# Substitutions in a minibinder for human ABCB9

The target was the ABC transporter domain of the human ABC-type oligopeptide transporter ABCB9.

Target sequence: VDFENVTFTYRTRPHTQVLQNVSFSLSPGKVTALVGPSGSGKSSCVNILENFYPLEGGRVLLDGKPISAYDHKYLHRVISLVSQEPVLFARSITDNISYGLPTVPFEMVVEAAQKANAHGFIMELQDGYSTETGEKGAQLSGGQKQRVAMARALVRNPPVLILDEATSALDAESEYLIQQAIHGNLQKHTVLIIAHRLSTVEHAHLIVVLDKGRVVQQGTHQQLLAQGGLYAKLVQR

Starting binder: MKFESQEEREERIEEMKDTVDEYGDRISYSVMWALYYGDDEEIFAQEKSLIQQVRRAERIANQ

Folding the sequences together gives this model.
């Protein structure tokens, strides 16, 4: 996936460029971390990658073709999202993981849960994968919800995975298991992470630093620390 | 929870898209994903979330 000189404005605010000549690439099988202060354009990059909005300039390429050449049914199949605050619905864990798909063999649900490091806690639940969730169901921790949502994204076997890290505190076990899944189990995927945690950016293959809609730095953790600047300030926090 | 008709569903989706366009980057990408890909339950959940996000954005703009 390649962002090439992407300039973007929402139609209702044509005088405010949300992104200004943004260029970066997501390499196959690699983890790319997108970092920056609030309002730097990270959320808009996600919307643009899924082709929800036309661009003012530049282009986004998927497999060498403009993202605008694909229909949304195809994009939904090849790009999956794990949102920052995932929603689990009033149904079983099995049905939450298979959400949006007509028929998924149980073996594939289990395999996706294993890749997301969710299988262990699910088997510790009294009702296992049949456990009901949602507002009136079992109360899962934030880290457990995130791992179920990761399994939901992975059951599709997507070439591209977008993962937005939760900013809320997680227990130490959940944080470890999520980080291990990201860096150990997703090697066949092109991964974009909207990162908030030092451990995520430390191990990313590439870090892209956004500020005020512009890419201000790119590189590995060590390269960007040596440069100083905004990345060094974000990490020291 | 379900919409009573496909016409009601489509109208509600268009209203929510218009709201997202008005507030731009201040609205979570999760709203547009639900509008394109979600079932009725997810769309209702995101409508509640969208109302809250709009109130937050307007509160900040008035500071």
């Amino acid at each position: 996936v390649d962002f090439e000189n992407v300039t973007f404005t929402y139609r209702t605010r044509p005088h405010t460029q949300v992104l200004q000549n943004v260029s970066f690439s997501l390499s196959p099988g690699k983890v790319t971390a997108l970092v920056g202060p609030s309002g730097s354009g990270k959320s808009s990059c996600v919307n643009i990658l899924e082709n929800f909005y036309p661009l003012e300039g530049g282009r986004v390429l998927l497999d060498g073709k403009p993202i605008s050449a694909y229909d949304h049914k195809y994009l939904h199949r090849v790009i999956s999202l794990v949102s920052q605050e995932p929603v689990l619905f009033a149904r079983s864990i099995t049905d939450n993981i298979s959400y949006g798909l007509p028929t998924v063999p149980f073996e594939m649900v289990v395999e996706a849960a294993q890749k997301a490091n969710a299988h262990g806690f699910i088997m510790e639940l009294q009702d296992g994968y049949s456990t009901e969730t949602g507002e009136k169901g079992a109360q899962l921790s934030g880290g457990q919800k995130q791992r179920v949502a990761m399994a939901r994204a992975l059951v599709r076997n997507p070439p591209v995975l977008i993962l937005d890290e939760a900013t809320s505190a997680l227990d130490a076990e959940s944080e470890y298991l999520i980080q291990q899944a990201i860096h150990g189990n997703l090697q066949k995927h092109t991964v974009l992470i909207i990162a908030h945690r030092l451990s995520t950016v430390e191990h990313a293959h590439l870090i892209v630093v956004l500020d005020k809609g512009r890419v201000v730095q790119q590189g590995t953790h060590q390269q960007l620390l040596a440069q100083g600047g905004l990345y060094a300030k974000l990490v020291q926090r | 929870m379900k919409f009573e008709s496909q016409e009601e569903r489509e109208e509600r989706i268009e209203e929510m898209k218009d709201t997202v366009d008005e507030y731009g980057d201040r609205i979570s990408y999760s709203v547009m994903w639900a509008l394109y890909y979600g079932d009725d339950e997810e769309i209702f959940a995101q409508e509640k979330s969208l109302i809250q996000q709009v109130r937050r954005a307007e509160r900040i703009a008035n500071q």

Every structure and binding outcome here was computed, and none was measured.

## Trial 1: aspartate 18 to glutamate, tryptophan 33 to histidine

Asp18, in the binder's first helix, had no steady target contact. Trp33, in the second, lay against the target's Glu50, Phe52, Ile79 and Leu81. The double substitution gave a far better predicted binder and became the template, the design on which further substitutions were made.

His33 still touched Glu50 and Leu81 and added a hydrogen bond to Glu50, while Glu18 found no partner. A smaller, polar ring may suit that acidic neighbor, although neither substitution was tested alone.

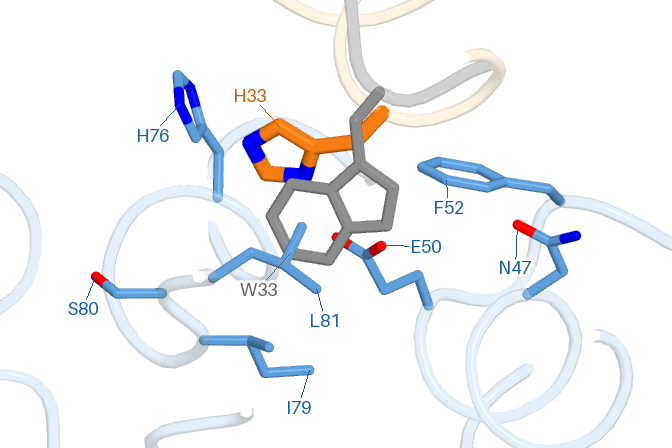
Tryptophan 33 (gray) to histidine (orange), with target residues including Glu50, Phe52 and Leu81 in blue. Here and below, any dashes link polar atoms that lie close in one sampled model; a bond that most other predictions lack is treated as absent in the text.

## Trial 2: tyrosine 29 to histidine, tyrosine 37 to glutamine

At opposite ends of the second helix, Tyr29 touched the target's Val46, Leu81, Ile162 and Asp164, and Tyr37 its Phe52, His72 and His76. The calculation strongly disfavored the pair.

His29 kept several contacts but lost Ile162 and the old hydrogen bonds. Gln37 hydrogen-bonded to His76 but gave up Phe52 and His72. Either loss could have been responsible.

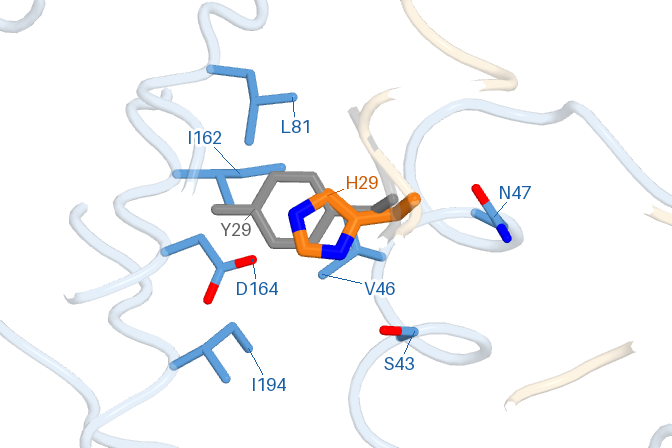
Tyrosine 29 to histidine, near the target's Ser43, Val46, Leu81 and Asp164.

## Trial 3: valine 20 to phenylalanine, glycine 24 to tryptophan

Val20, in the first helix, grazed the target's Tyr10 and Tyr53, and Gly24, in the following loop, just reached Tyr10. The variant was a far poorer predicted binder.

It could not be placed reliably on the target. Two bulky rings may have crowded this edge, or the loop may have needed glycine's flexibility.

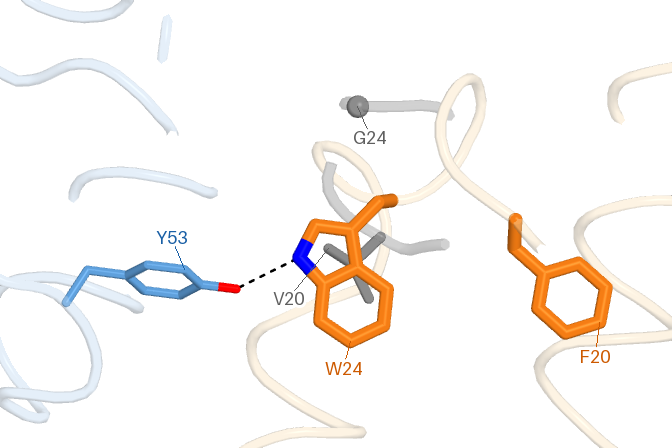
Valine 20 to phenylalanine and glycine 24 to tryptophan, with the target's Tyr53 and the old binder overlaid on the new pose.

## Trial 4: glycine 24 to leucine

This time Gly24, with its faint contact to the target's Tyr10, changed alone. The modelled interface deteriorated sharply.

Again no trustworthy pose emerged. Glycine takes little room and allows backbone angles that other residues resist, and either property could explain both results at this position.

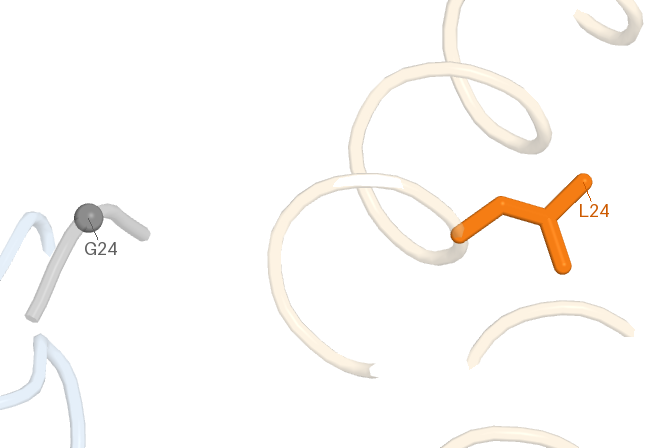
Glycine 24 to leucine, with the old binder overlaid on the new pose.

## Trial 5: tyrosine 36 to alanine

Tyr36, in the second helix, rested against the target's Phe52 and His72. The calculation was essentially indifferent to the substitution, and the template stayed.

Ala36 still touched Phe52, while the binder's Tyr37 gained a hydrogen bond to His72. The ring at position 36 appeared dispensable.

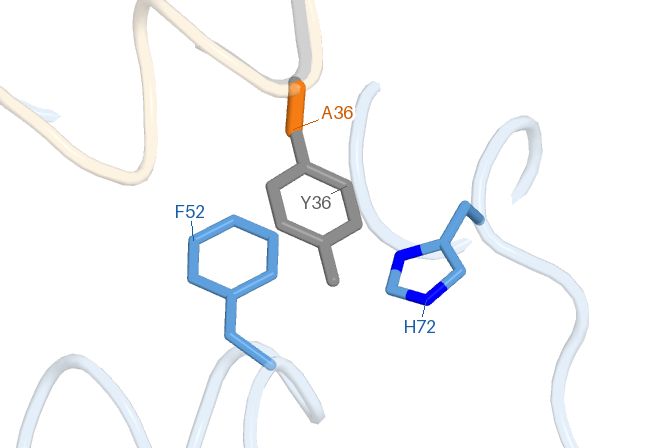
Tyrosine 36 to alanine, beside the target's Phe52 and His72.

## Trial 6: tyrosine 37 to isoleucine

Tyr37 sat among the target's Phe52, His72 and His76 and hydrogen-bonded to the backbone of His72. Isoleucine made a far poorer predicted binder.

The pose was too uncertain to assign contacts. Isoleucine has neither a flat ring nor a hydroxyl, so hydrophobicity alone was apparently insufficient. Losing this tyrosine may also have contributed to trial 2.

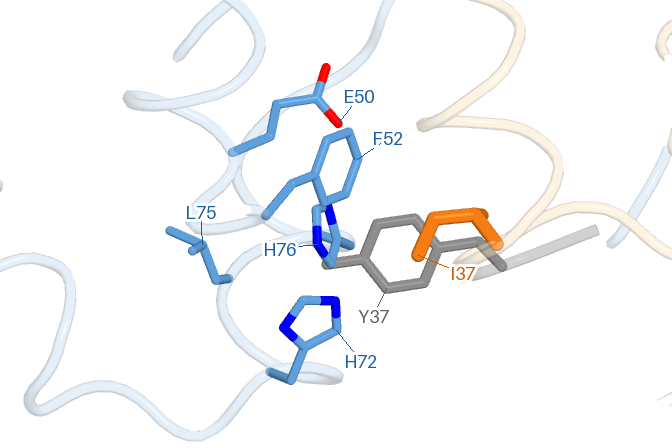
Tyrosine 37 to isoleucine, with the target's Phe52, His72 and His76.

## Trial 7: aspartate 21 to glutamate

Asp21, in the first helix, hydrogen-bonded to the target's Tyr53 and, through its own backbone, to Thr12. Predicted binding hardly moved, so aspartate remained.

Glu21 formed a salt bridge with the target's Arg11 and touched Tyr10, Thr12 and Tyr53, but lost the Tyr53 hydrogen bond. The longer acid seemingly made an even trade.

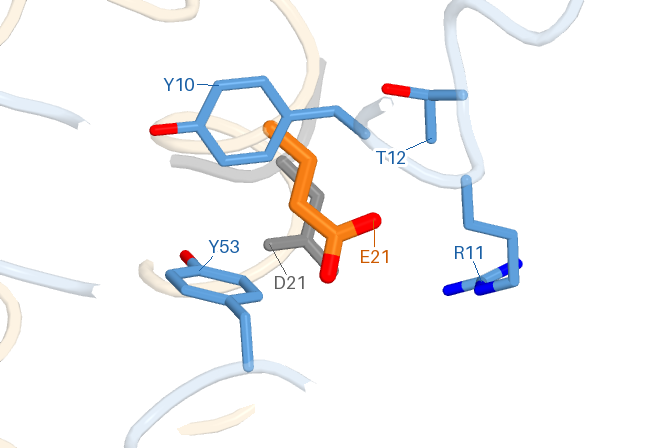
Aspartate 21 to glutamate, near the target's Tyr10, Arg11, Thr12 and Tyr53.

## Trial 8: arginine 26 to alanine

Arg26, in the loop before the second helix, lay close to the target's Arg13. The calculation slightly favored alanine, which entered the template.

Ala26 made no lasting contact. The small benefit probably came from removing repulsion between two positive charges.

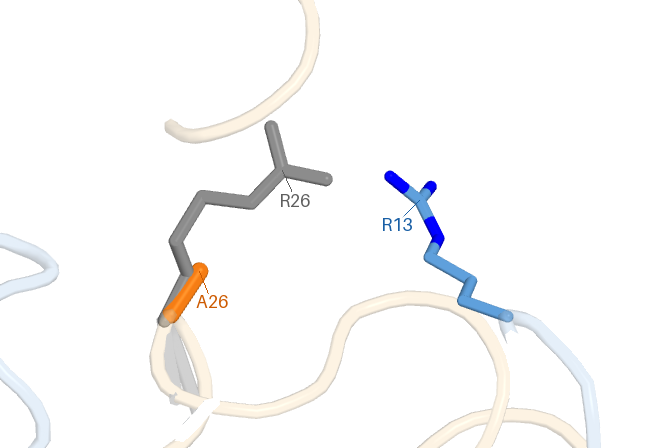
Arginine 26 to alanine, beside the target's Arg13.

## Trial 9: glutamine 52 to arginine

Gln52, in the third helix, had no consistent partner on the target. The variant was about as good a predicted binder as the template and was not kept.

Arg52 formed a salt bridge with the target's Glu85. Such pairs often add little when exposed, because water already accommodates both charges.

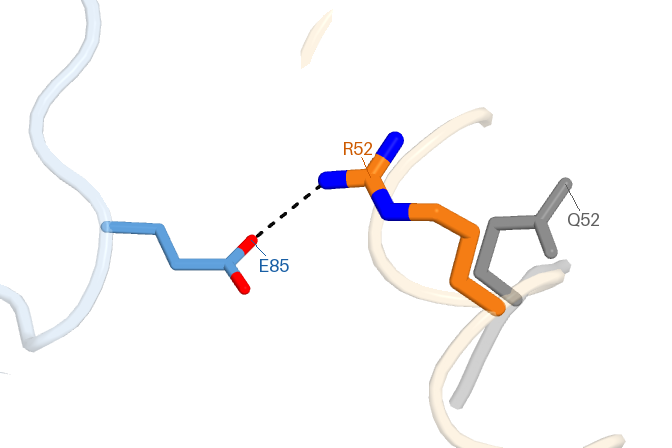
Glutamine 52 to arginine, with the target's Glu85.

## Trial 10: glutamate 41 to tyrosine

Glu41, in the third helix, touched the target's Phe89, hydrogen-bonded to the Ala90 backbone and formed a salt bridge with Arg91. Tyrosine was heavily disfavored by the calculation.

No dependable binding arrangement was found. The missing charge, the added bulk or both may have been to blame.

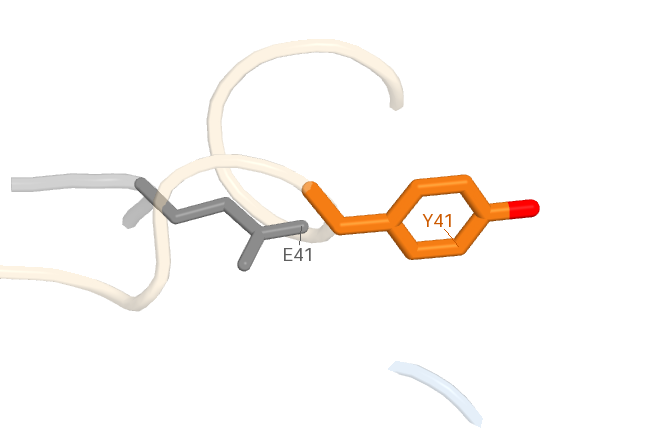
Glutamate 41 to tyrosine, with the old binder overlaid on the new pose.

## Trial 11: glutamate 41 to leucine

The same glutamate, beside the target's Phe89, Ala90 and Arg91, was next replaced with leucine. The modelled interface deteriorated, though less than with tyrosine.

Leu41 retained the Phe89 contact but neither polar interaction. Together, the two trials suggested that the carboxylate mattered here.

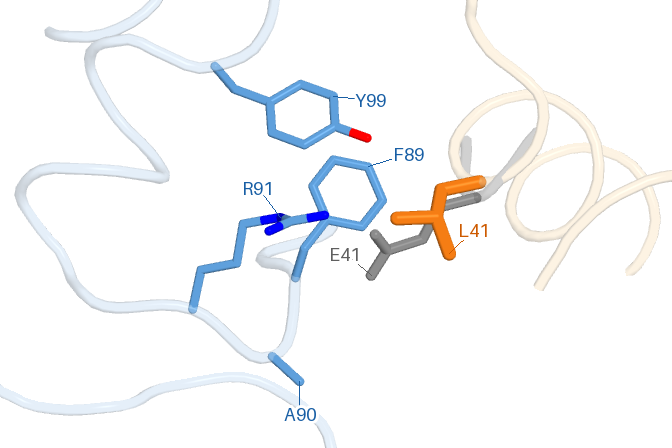
Glutamate 41 to leucine, near the target's Phe89, Ala90 and Arg91.

## Trial 12: tyrosine 29 to proline, methionine 32 to phenylalanine

Tyr29 lay against the target's Val46, Leu81, Ile162 and Asp164. A turn further along, Met32 touched the target's Asn47, Phe52 and Tyr53. The combination was a poorer predicted binder.

Pro29 contacted the target's Ser43, Val46, Asp164 and Ile194, while Phe32 kept both aromatic neighbors but lost Asn47. This trial alone could not separate their effects.

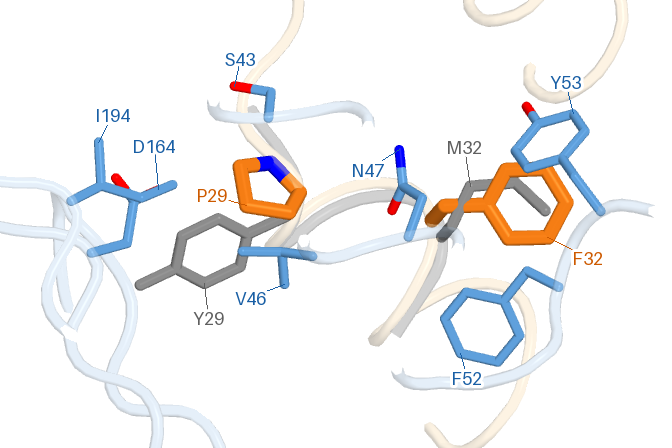
Tyrosine 29 to proline and methionine 32 to phenylalanine, with the target's Val46, Asn47, Phe52, Tyr53 and Asp164.

## Trial 13: tyrosine 29 to proline

Here only Tyr29 changed, a residue that also hydrogen-bonded to the target's backbone at Val82 and Asp164. The modelled interface improved, and this variant became the template.

Pro29 nestled against the target's Ser43, Val46 and Asp164 without those bonds, so the contacts did not explain the gain. Proline often suits the start of a helix and may have steadied this one. The comparison also pointed to Phe32 as the liability in trial 12, perhaps because a rigid ring fitted less well than flexible methionine.

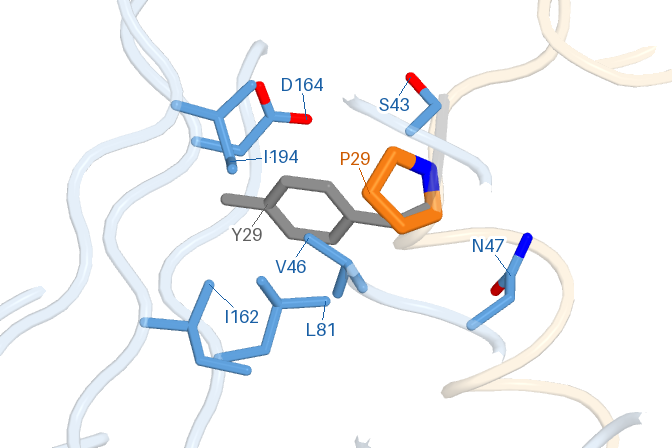
Tyrosine 29 to proline, near the target's Ser43, Val46, Leu81 and Asp164.

## Trial 14: glutamine 52 to arginine, with proline 29

Gln52 still lacked a steady target contact when arginine was tried in the new template. Predicted binding stayed level, and glutamine was retained.

The salt bridge to the target's Glu85 returned, and the binder's Ser49 also hydrogen-bonded to it. Engaging that acid again seemed to offer little.

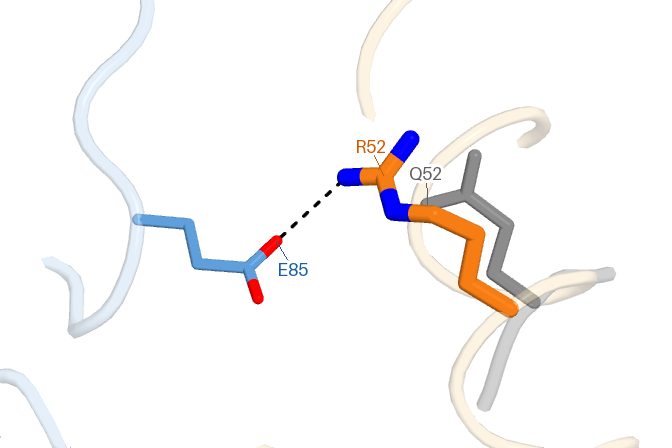
Glutamine 52 to arginine, beside the target's Glu85.

## Trial 15: glutamate 42 to phenylalanine

Glu42, in the third helix, leaned on the target's Phe89 and Tyr99. The calculation showed no clear preference, leaving the template as it was.

Phe42 kept both contacts and reached the target's Val87. Unlike its neighbor at 41, this position apparently did not need a charge.

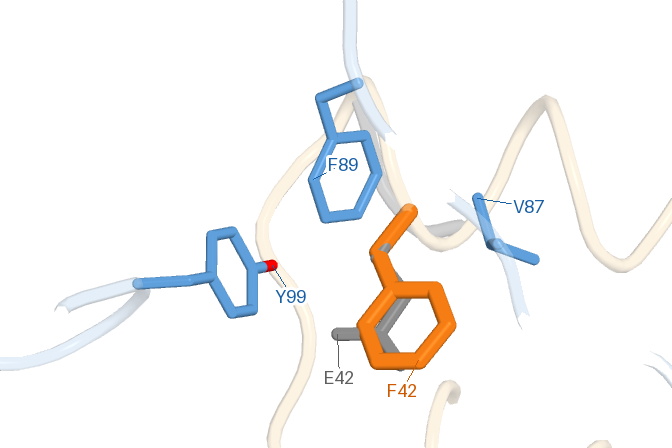
Glutamate 42 to phenylalanine, with the target's Val87, Phe89 and Tyr99.

## Trial 16: aspartate 39 to proline, arginine 55 to glutamate

Asp39, in the loop before the third helix, hydrogen-bonded to the target's Tyr99. Arg55, within that helix, had no regular contact. The modelled interface was about as good as before, and neither substitution was kept.

Pro39 touched the target's Phe89 and Tyr99, while Glu55 remained unengaged. New packing may have offset the lost hydrogen bond, though the substitutions were not separated.

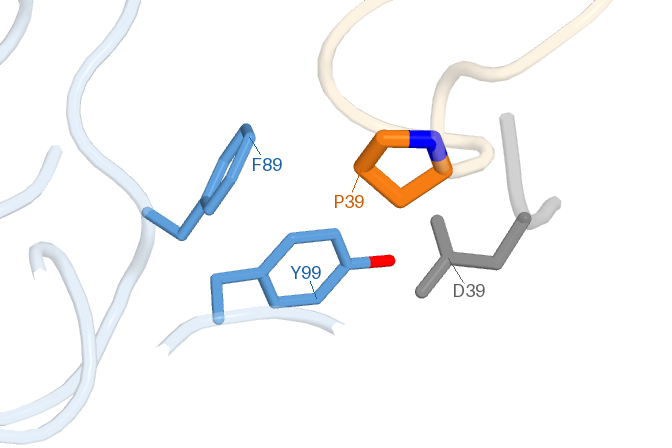
Aspartate 39 to proline, near the target's Phe89 and Tyr99.

## Trial 17: valine 20 to isoleucine

Val20 only brushed the target's Tyr10 and Tyr53. Isoleucine gave a comparable predicted binder and was not carried forward.

Ile20 touched the same rings just as lightly, so one extra carbon seemed to make little difference at this edge.

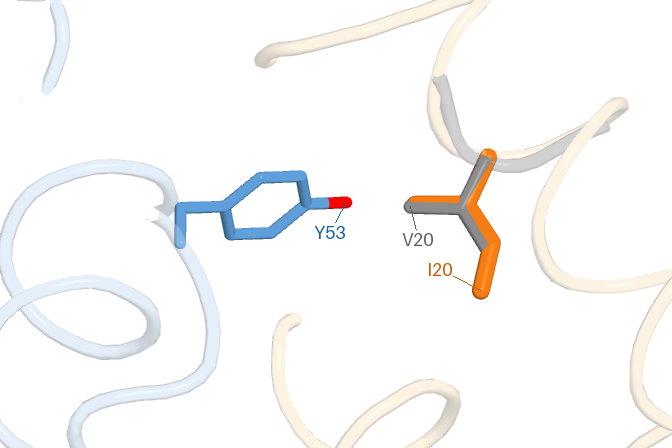
Valine 20 to isoleucine, beside the target's Tyr53.

## Trial 18: tyrosine 36 to histidine

Tyr36, against the target's Phe52 and His72, was exchanged for a smaller ring. The calculation rated the two designs about equally, and tyrosine stayed.

As with alanine, His36 kept only Phe52, and the binder's Tyr37 gained a hydrogen bond to His72, possibly compensating.

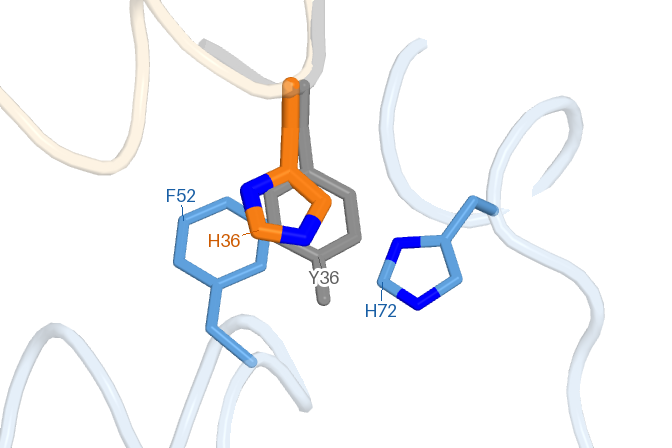
Tyrosine 36 to histidine, with the target's Phe52 and His72.

## Trial 19: methionine 32 to alanine, tyrosine 36 to arginine

Met32 spanned the target's Asn47, Phe52 and Tyr53, while Tyr36 met its Phe52 and His72. The calculation disfavored this pair.

Ala32 reached only Phe52, whereas Arg36 kept both neighbors and hydrogen-bonded to His72. Since position 36 had tolerated other changes, shortening Met32 was the likelier cause, but arginine was never tested alone.

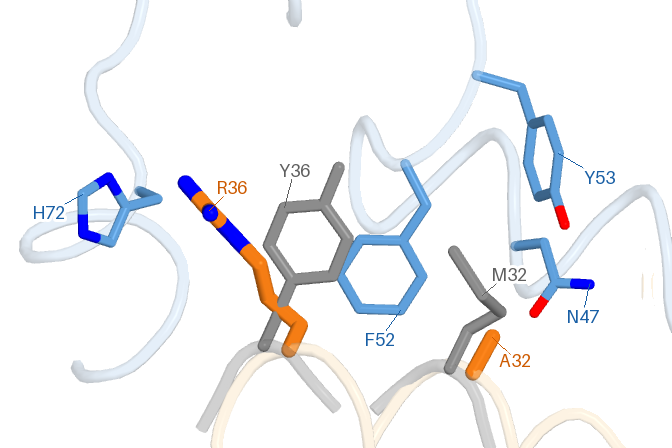
Methionine 32 to alanine and tyrosine 36 to arginine, with the target's Asn47, Phe52, Tyr53 and His72.

## The final design

The best design came from trial 13. It carried aspartate 18 to glutamate, arginine 26 to alanine, tyrosine 29 to proline and tryptophan 33 to histidine. It was a far better predicted binder than the start, with a confidently modelled interface.

Final binder: MKFESQEEREERIEEMKETVDEYGDAISPSVMHALYYGDDEEIFAQEKSLIQQVRRAERIANQ

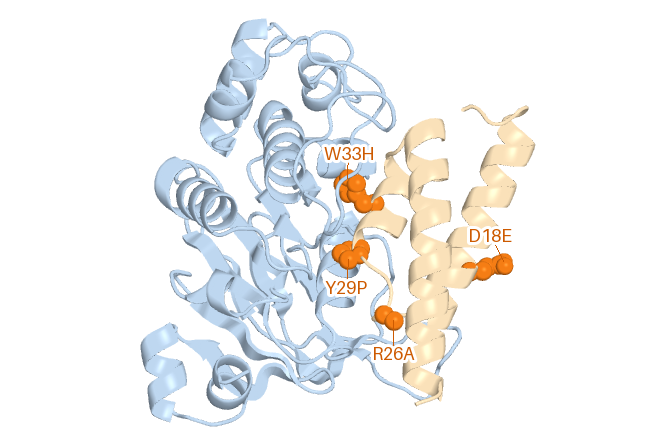
The final complex, with the target in pale blue, the binder in pale orange and side chains that differ from the start as orange spheres.

## What this target wants from a binder

Along the binder's second helix, the predictions favor proline at 29, against the target's Ser43, Val46 and Asp164, and flexible methionine at 32, across its Asn47, Phe52 and Tyr53. They favor tyrosine at 37, with its ring and hydrogen bond at the target's His72. Histidine at 33, bonded to the target's Glu50, probably helps too, although it arrived together with the binder's Glu18.

On either side, the predictions favor glutamate at 41 facing the target's Arg91, glycine at 24 and, slightly, no positive charge at 26 near the target's Arg13. The binder's Asp25, never varied, hydrogen-bonded to the target's Gly41, Ser43 and Ser44, and either acid served at 21.

They argue against bulky residues at 24, isoleucine at 37, leucine or tyrosine at 41, and probably phenylalanine or alanine at 32. Binder positions 36, 42 and 52 tolerated the single substitutions tried, but extra contacts from 42 or 52 brought no predicted gain.